# Side-chain swaps in an antibody Fv against a Paracoccus STAS domain

The antibody covers a patch of a Paracoccus STAS domain-containing protein that runs from the N-terminus, across neighbouring strands and a charged loop, onto a helix.

Target sequence: MHALPLPETFDRKAVSAFARTLLDHRGADAVLDASGVARMGTLAVELLIAARKQWQADGKTLSIRDASDPFLTTIQAVGASVQLLQTGGPA

Starting antibody: VH: QVQLVQSGAEVKKPGASVKVSCKASGYTFTDSAMHWVRQAPGQGLEWMGRIDVKIGFTKYAPRLQDRVTMTRDTSTSTVYMELSSLRSEDTAVYYCAREDPSNPFGMDVWGQGTTVTVSS VL: DVVMTQSPLSLPVTLGQPASISCKSSQSLSQAFVTKSLNWFQQRPGQSPRRLIYKVSNRASGVPDRFSGSGSGTDFTLKISRVEAEDVGVYYCMQSLQLPYTFGQGTRLEIK

Here is the predicted structure of the unmutated complex.
């Protein structure tokens, strides 16, 4: 099973393009390669959340391999931000 | 049955290069990547890199990146690992290992190993 | 690089008794979206490594059920419920969360 590379710069334009790539690969197990990710924003995380939900609904597995440091940093930061909003944060 | 057969032992001088082959059989060669792992005498295992056999894409351990090259020949179902500018600390057994086609997060079948000795 | 630390490094065991090997990672292997990528290998004297466990707890084909893997986060364990003579060798954990993949130092299991 060959992995689909995530974009190096995972910005809004890249999110739109990668969403189309994901749609082309629905219906089968998929592996995504995160080793090349240098920059990643919250829209990319939202895409990955939506894709995981869709693959689960399809009864298929979506997984990510070889996480880069920027990938992990973004995933962890987004999780912390969501937790703050849920707990009523300092404002 | 899945089998990986490696080329024979090599003795090299410092500064030389070595090219180790790994011939695969018993599965569709292009369905999985091939890893290379080495083991110095009396020591543990060190991952060197991986080649995606189908497209030829490689990932190397940063420590070896400037000296290692991995290639494949799909017509002979063979992967090659070349290590250049050899040093005495490159003396080791070199293994090829198939990436599990069902679980691309680990290696499932290993070659018999190729001993490379670097001495003056 | 993710550092994998095994303990003990030397494990003398009486035949028929249990054995336990610890593996700790310098970074959590329980990350969102990423498959738990902790593997165990066995290397018998004079042989190539052999896969025992993949994805923390799944036994590879042909591996006896006396071998089990467990753990999460940074802490993982390989257990052998009753050690047999054929279990002599060196055991390695390996992470595949990030490149380069890295192994623990190895645990040498011997029959005393």
């Amino acid at each position: 099973m060959h992995a689909l590379p995530l974009p190096e710069t995972f910005d809004r334009k890249a999110v739109s393009a990668f969403a189309r790539t994901l749609l082309d690969h629905r219906g089968a197990d998929a592996v995504l390669d995160a080793s090349g990710v240098a920059r990643m924003g919250t829209l990319a995380v939202e895409l990955l959340i939506a894709a995981r939900k869709q693959w689960q609904a399809d009864g298929k597995t979506l997984s990510i391999r070889d996480a880069s440091d920027p990938f992990l940093t973004t995933i962890q930061a987004v999780g912390a931000s969501v937790q703050l909003l849920q707990t009523g944060g300092p404002a | 049955q899945v089998q990986l057969v490696q080329s024979g032992a090599e003795v090299k001088k410092p500064g030389a290069s070595v090219k180790v082959s790994c011939k695969a059989s018993g599965y569709t060669f292009t369905d999985s990547a091939m890893h290379w792992v080495r083991q110095a005498p009396g020591q543990g295992l060190e991952w060197m890199g991986r080649i995606d056999v189908k497209i030829g894409f490689t990932k190397y351990a940063p420590r070896l990146q400037d000296r290692v090259t991995m290639t494949r020949d799909t017509s002979t179902s063979t992967v090659y690992m070349e290590l250049s500018s050899l040093r005495s600390e490159d003396t080791a057994v070199y293994y090829c290992a198939r990436e599990d086609p069902s679980n691309p997060f680990g290696m499932d079948v290993w070659g018999q190993g190729t001993t490379v000795t670097v001495s003056s | 690089d993710v550092v994998m630390t095994q303990s003990p490094l030397s494990l003398p065991v009486t035949l028929g008794q249990p054995a336990s090997i610890s593996c700790k990672s310098s970074q959590s292997l329980s990350q969102a979206f990423v498959t738990k990528s902790l593997n165990w290998f066995q290397q018998r004297p004079g042989q190539s490594p052999r896969r025992l466990i993949y994805k923390v707890s799944n036994r590879a084909s042909g591996v006896p059920d006396r071998f089990s893997g467990s753990g999460s986060g940074t802490d993982f364990t390989l257990k052998i419920s009753r050690v047999e003579a054929e279990d002599v060798g060196v055991y390695y954990c390996m992470q595949s969360l990030q490149l380069p993949y890295t192994f623990g130092q190895g645990t040498r299991l011997e029959i005393k």

All structures and binding effects here come from computational assessment of the interface, not from experiment. HC and LC mark the antibody's heavy and light chains, each numbered sequentially. Every mutant is built on and compared with the parent, the best design so far.

## Mutant 1

The swaps are HC Pro101→Val + LC Gln31→His. The proline grazes target Met1, while the glutamine rests against target Leu72 and hydrogen-bonds to Gln76. The predicted effect is strongly negative, and no reliable pose emerges. Disturbing the glutamine's hold on the helix is a plausible cause, though the proline swap may contribute.

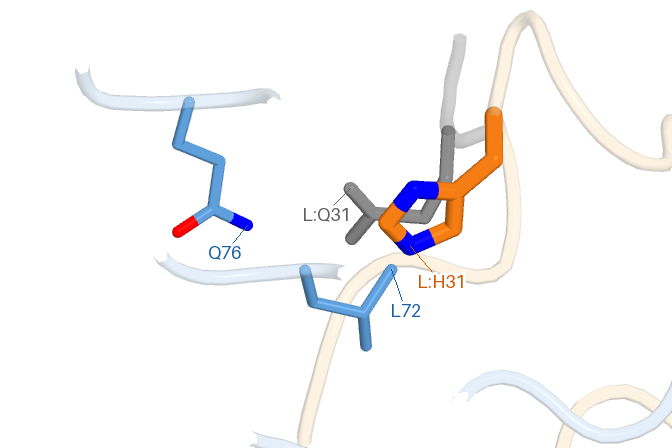
LC Gln31→His is overlaid on the parent's pose, with the old side chain gray, the new one orange, and target Leu72 and Gln76 blue. Only one of the repeated predictions is pictured each time, with dashes for its possible hydrogen bonds; only those that persist from model to model count as bonds in the text.

## Mutant 2

HC Arg50→Glu + HC Glu99→Gln alters two charges. HC Arg50 forms a salt bridge with target Asp66 but lies near the like-charged target Arg65, which pairs with HC Glu99. The predicted effect is positive, and this mutant becomes the parent.

HC Glu50 now pairs with target Arg65, despite lying near Asp66, and HC Gln99 only brushes that arginine. HC Lys59 gains a salt bridge to target Asp66 while approaching Arg65. HC Pro104 loses its backbone hydrogen bond to target Arg65, and LC Phe33 its packing against target Arg52. The rearranged charges probably complement the target better, although neither swap can be credited alone.

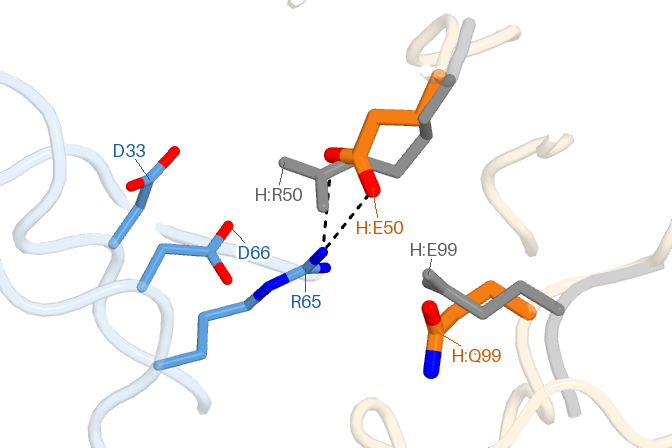
HC Arg50→Glu + HC Glu99→Gln is shown with target Asp33, Arg65 and Asp66.

## Mutant 3

In HC Asp31→Glu + LC Leu97→Gly, the original aspartate skims target His2, and the leucine shares a main-chain hydrogen bond with target Ala67. A large negative effect is predicted, leaving the pose uncertain. Glycine can make the same bond, but its flexibility may unsettle the loop that presents it.

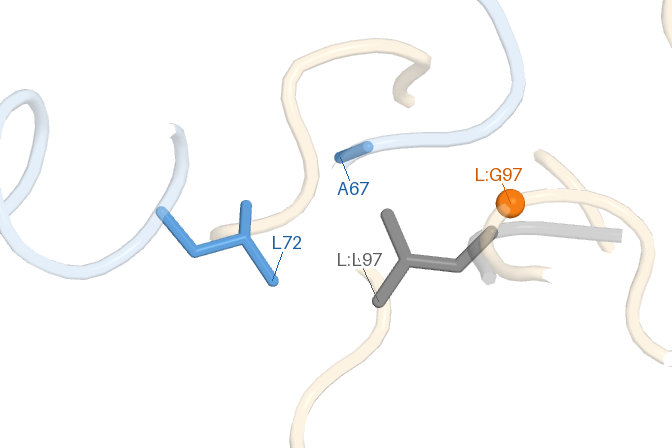
LC Leu97→Gly is overlaid on the parent's pose beside target Ala67 and Leu72.

## Mutant 4

This mutant carries LC Ala32→Leu + LC Gln98→Ile. The alanine lightly contacts target Ile75. The glutamine hydrogen-bonds to target Asp69 and the Ala67 backbone, and lies against Leu72. The predicted effect is strongly negative.

Both new side chains meet target Leu72 in a shifted pose. LC Gln31 loses target Leu72 and Gln76, and LC Phe33 loses target Val45. HC Lys59 gains packing against target Ser35, and LC Leu97 a backbone bond to target Asp66. These gains apparently cannot replace the lost polar contacts.

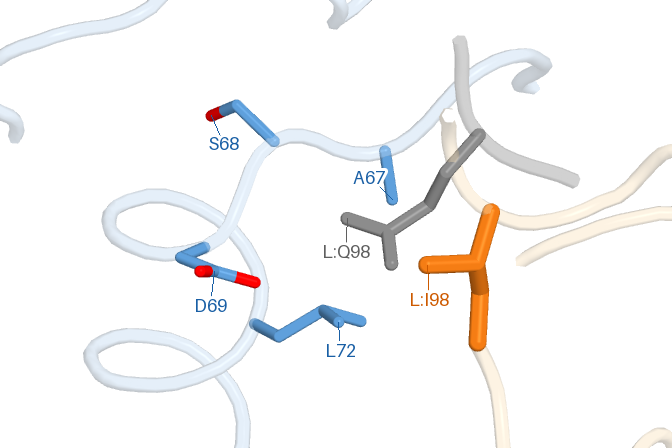
LC Gln98→Ile appears with target Ala67, Ser68, Asp69 and Leu72.

## Mutant 5

LC Gln98→His + LC Tyr101→Ile replaces the same glutamine together with a tyrosine that hydrogen-bonds to target Arg65 and Asp66 and leans on the latter. The computed effect is strongly negative, with no dependable pose. Isoleucine lacks the tyrosine's hydroxyl, which may explain part of the loss.

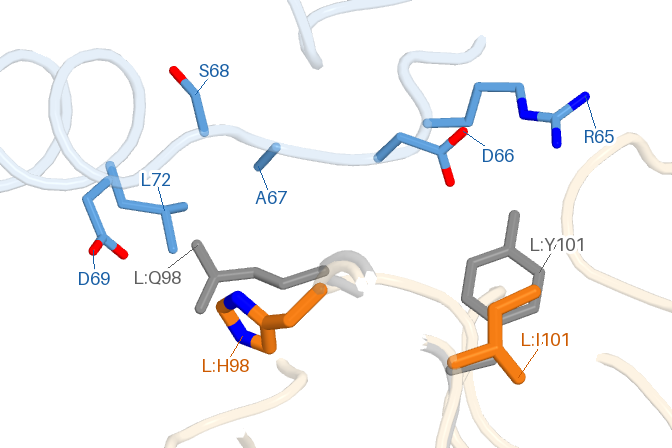
LC Gln98→His + LC Tyr101→Ile is overlaid on the parent's pose near target Arg65 through Asp69 and Leu72.

## Mutant 6

LC Gln98→Asn + LC Tyr101→Gln changes the same partners of the target's Arg65–Asp69 stretch. The prediction is a large negative effect, and the antibody cannot be placed reliably. Both replacements are polar but shorter, suggesting that reach matters as well as the ability to hydrogen-bond.

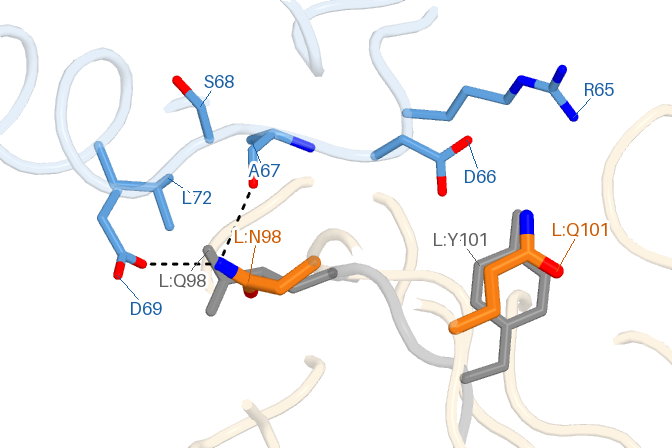
LC Gln98→Asn + LC Tyr101→Gln is shown with target Arg65 through Asp69 and Leu72.

## Mutant 7

With LC Gln98→His + LC Tyr101→Asp, the residues bonding to target Arg65, Asp66, Ala67 and Asp69 are varied again. The predicted effect is strongly negative and the pose unresolved. Besides removing the aromatic ring, aspartate may bring unfavourable charge near target Asp66.

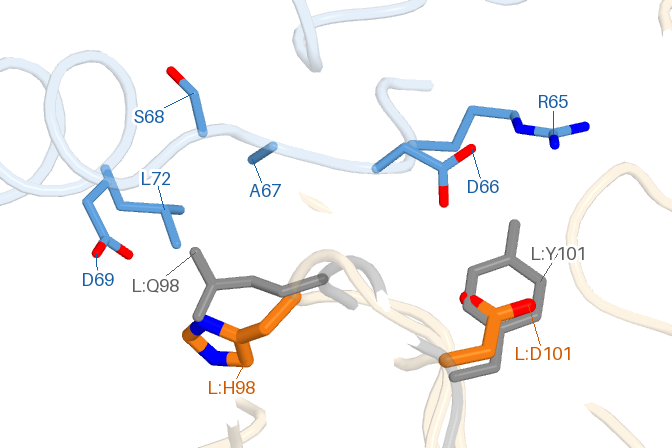
LC Gln98→His + LC Tyr101→Asp appears beside target Arg65 through Asp69 and Leu72.

## Mutant 8

LC Gln31→Leu + LC Gln98→Phe exchanges the glutamines that touch target Leu72 and bond to Gln76 and Asp69, respectively. Modelling gives a large negative effect and no trustworthy pose. Neither new side chain can form those hydrogen bonds, so hydrophobic contact around the target leucine seems insufficient.

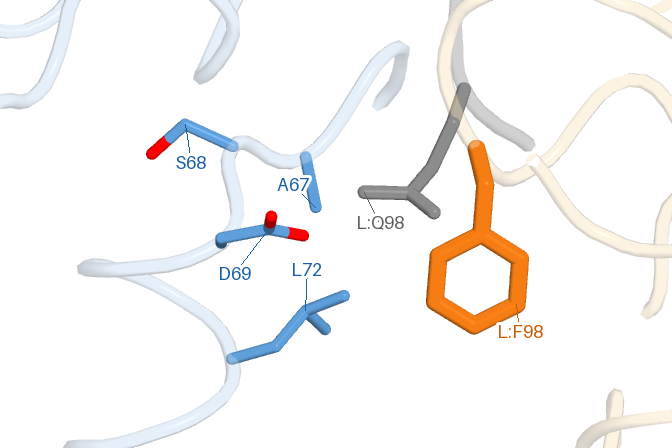
LC Gln98→Phe is drawn with target Ala67, Ser68, Asp69 and Leu72.

## Mutant 9

HC Lys54→Asp + LC Gln98→His changes a lysine without a consistent target partner and the glutamine that bonds to target Ala67 and Asp69. The predicted effect is strongly negative, with placement uncertain. Histidine may miss the glutamine's bonding geometry, though the charge reversal could also matter.

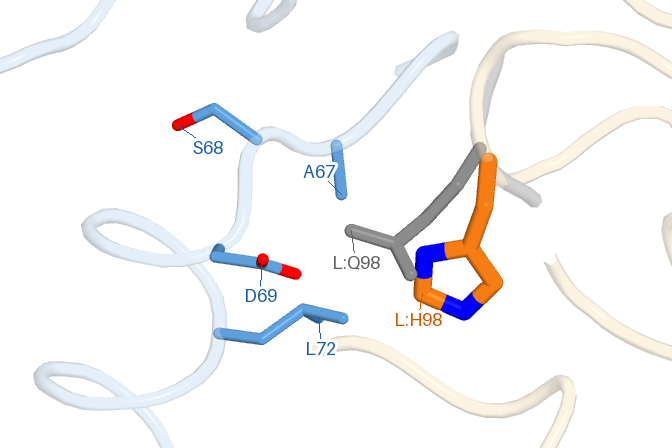
LC Gln98→His is overlaid on the parent's pose near target Ala67, Ser68, Asp69 and Leu72.

## Mutant 10

The swaps are HC Lys59→Asn + HC Gln99→Asp. The lysine forms salt bridges with target Asp33 and Asp66, hydrogen-bonds to Ser35 and lies near Arg65, which the glutamine grazes. A strongly negative effect is predicted, without a settled pose. Removing positive charge between the target aspartates is a likely contributor.

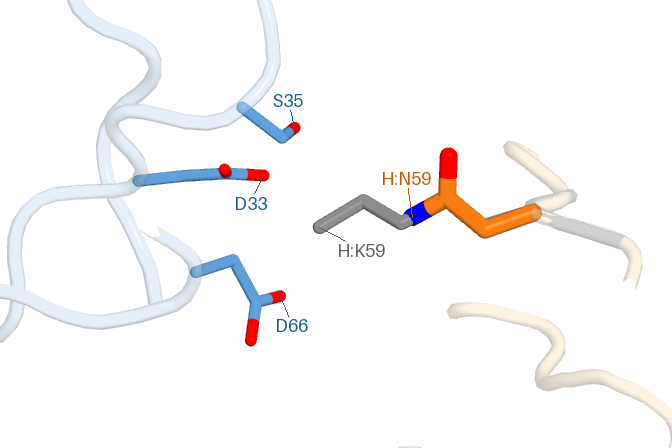
HC Lys59→Asn is overlaid on the parent's pose with target Asp33, Ser35 and Asp66.

## Mutant 11

In HC Pro101→Met + HC Pro104→His, the first proline has no persistent target contact and the second sits against target Val31. The predicted effect is essentially neutral, and the parent is kept. Histidine preserves that packing and methionine just reaches target Met1, suggesting some tolerance at these positions.

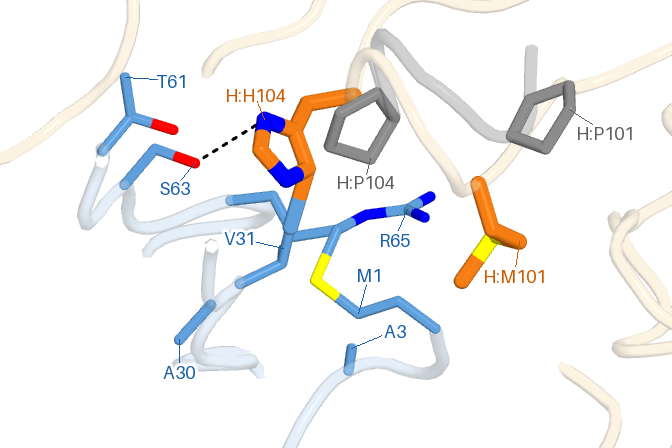
HC Pro101→Met + HC Pro104→His is shown with target residues including Met1, Val31, Ser63 and Arg65.

## Mutant 12

HC Asp31→Asn + LC Ser96→Lys replaces residues in marginal contact with target His2 and Asp66, respectively. The computed effect is large and negative, and no reliable pose results. The parent's contacts do not explain this.

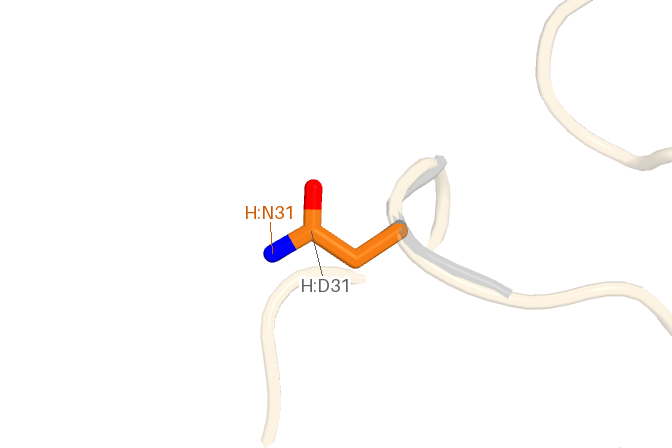
HC Asp31→Asn is overlaid on the parent's pose, with no target residue close enough to draw.

## Mutant 13

This mutant combines HC Asp52→Gly + LC Leu99→Asn. The aspartate has no stable target partner in the parent, while the leucine rests against target Asp66. The predicted effect is strongly negative, leaving the pose undefined. Lost leucine packing or a looser HC loop could be responsible.

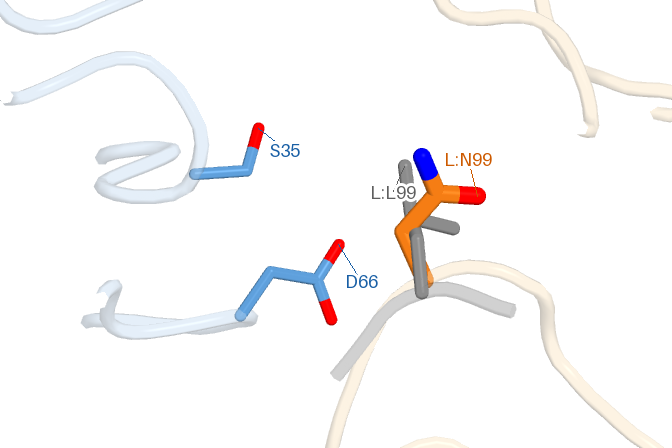
LC Leu99→Asn appears with target Ser35 and Asp66.

## Mutant 14

HC Gln99→Lys + LC Tyr101→Arg changes the glutamine that brushes target Arg65 and the tyrosine that bonds to Arg65 and Asp66. Modelling yields a strongly negative effect and no dependable placement. The added positive charges may repel the target arginine, compounding the loss of the tyrosine.

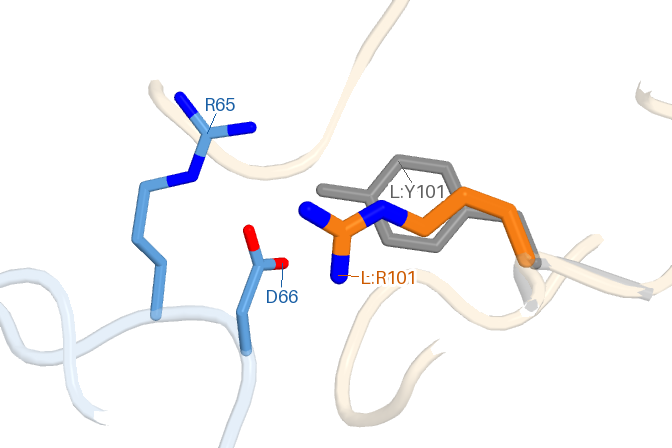
LC Tyr101→Arg is overlaid on the parent's pose beside target Arg65 and Asp66.

## Mutant 15

In HC Glu50→Gln + LC Gln98→Trp, the original glutamate pairs with target Arg65 near Asp66, and the original glutamine contacts target Ala67, Asp69 and Leu72. A large negative effect is predicted, with the pose uncertain. Losing the salt bridge and putting a bulky ring in the amide's place may both contribute.

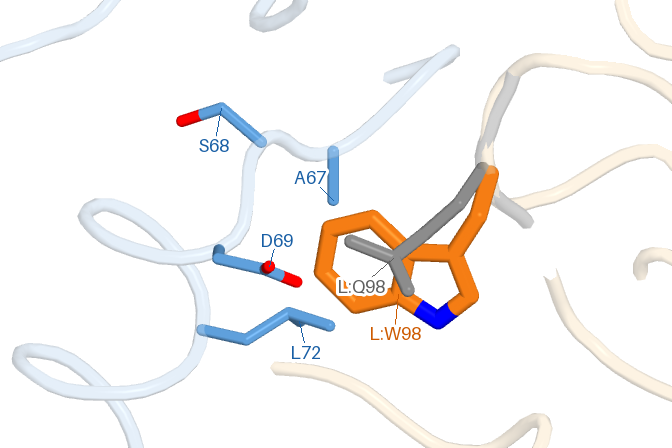
LC Gln98→Trp is overlaid on the parent's pose near target Ala67, Ser68, Asp69 and Leu72.

## Mutant 16

HC Asp52→Ile + HC Phe105→Met replaces an aspartate lacking consistent target contact and a phenylalanine lying across target Ser63, Ile64 and Arg65. The predicted effect is strongly negative, and no clear pose emerges. Flexible methionine may cover this strand less well than a flat ring, though the swaps are not tested separately.

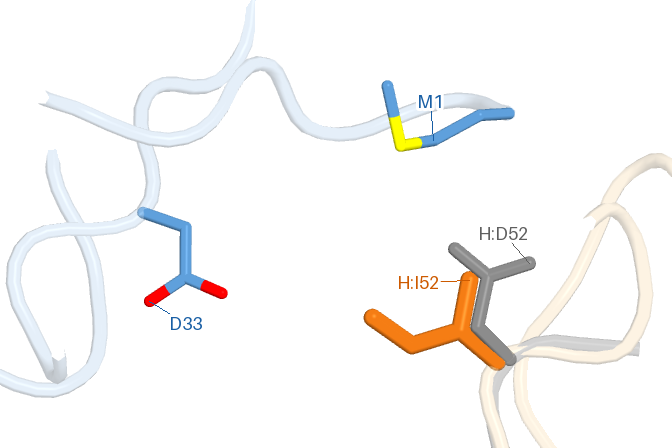
HC Asp52→Ile is overlaid on the parent's pose with target Met1 and Asp33.

## Mutant 17

The swaps are HC Phe57→Lys + LC Phe33→Leu. HC Phe57 has no persistent target contact, whereas LC Phe33 nestles against target Val45, Leu48, Ile49, Ile64 and Ile75. The predicted effect is positive, and both swaps are carried forward.

HC Lys57 forms a salt bridge with target Asp33, while LC Leu33 only grazes target Ile64. The new charge pair may outweigh the lost packing, or the smaller leucine may itself be easier to accommodate.

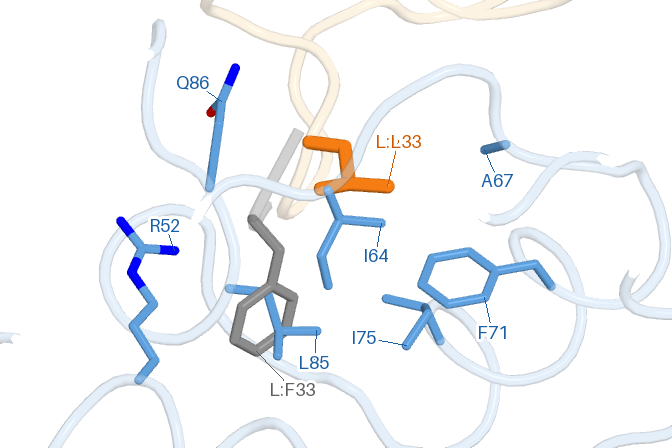
LC Phe33→Leu is shown with target residues including Arg52, Ile64, Phe71 and Ile75.

## The final design and the target's preferences

The best design is mutant 17, which carries HC Arg50→Glu + HC Phe57→Lys + HC Glu99→Gln + LC Phe33→Leu. Relative to the starting antibody, the predicted effect is strongly positive, and the interface is modelled with confidence.

Final antibody: VH: QVQLVQSGAEVKKPGASVKVSCKASGYTFTDSAMHWVRQAPGQGLEWMGEIDVKIGKTKYAPRLQDRVTMTRDTSTSTVYMELSSLRSEDTAVYYCARQDPSNPFGMDVWGQGTTVTVSS VL: DVVMTQSPLSLPVTLGQPASISCKSSQSLSQALVTKSLNWFQQRPGQSPRRLIYKVSNRASGVPDRFSGSGSGTDFTLKISRVEAEDVGVYYCMQSLQLPYTFGQGTRLEIK

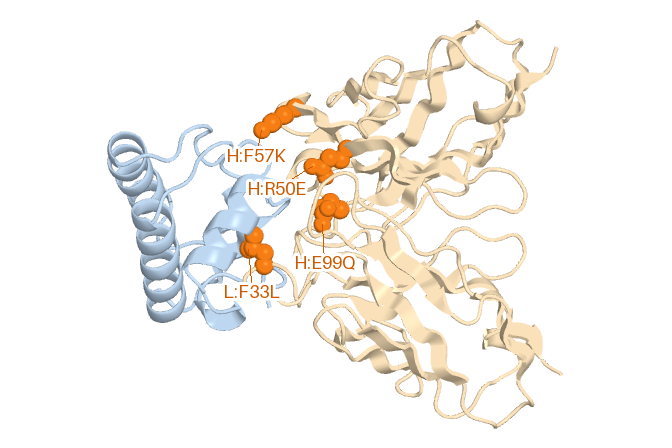
The whole final complex is shown with the target pale blue, the antibody pale orange, and side chains that differ from the start as orange spheres.

The predictions favor charges matched to the target's mixed surface: an acid at HC 50 for target Arg65, accompanied by neutral HC Gln99, and lysines at HC 57 for target Asp33 and HC 59 for target Asp33 and Asp66. They also favor polar side chains of suitable reach, with LC Tyr101 bonding to target Arg65 and Asp66, LC Gln98 to target Ala67 and Asp69, and LC Gln31 to target Gln76.

Nonpolar packing comes from aromatic HC Phe105 on the target's Ser63–Arg65 strand, LC Leu99 on target Asp66, and LC Leu97, which touches target Leu72 and bonds through its backbone to Ala67. HC Asp31 and HC Asp52 hydrogen-bond to the target's N-terminal residues. HC 101 and HC 104 appear to allow some variation, and LC 33 need not be aromatic, at least alongside HC Lys57.

Because every mutant pairs two swaps, these individual roles remain inferences. Taken together, the predictions argue against shorter, bulkier or hydrophobic replacements for the LC hydrogen-bonding residues, against removing the salt bridges of HC Glu50 and HC Lys59, and against adding positive charge beside target Arg65.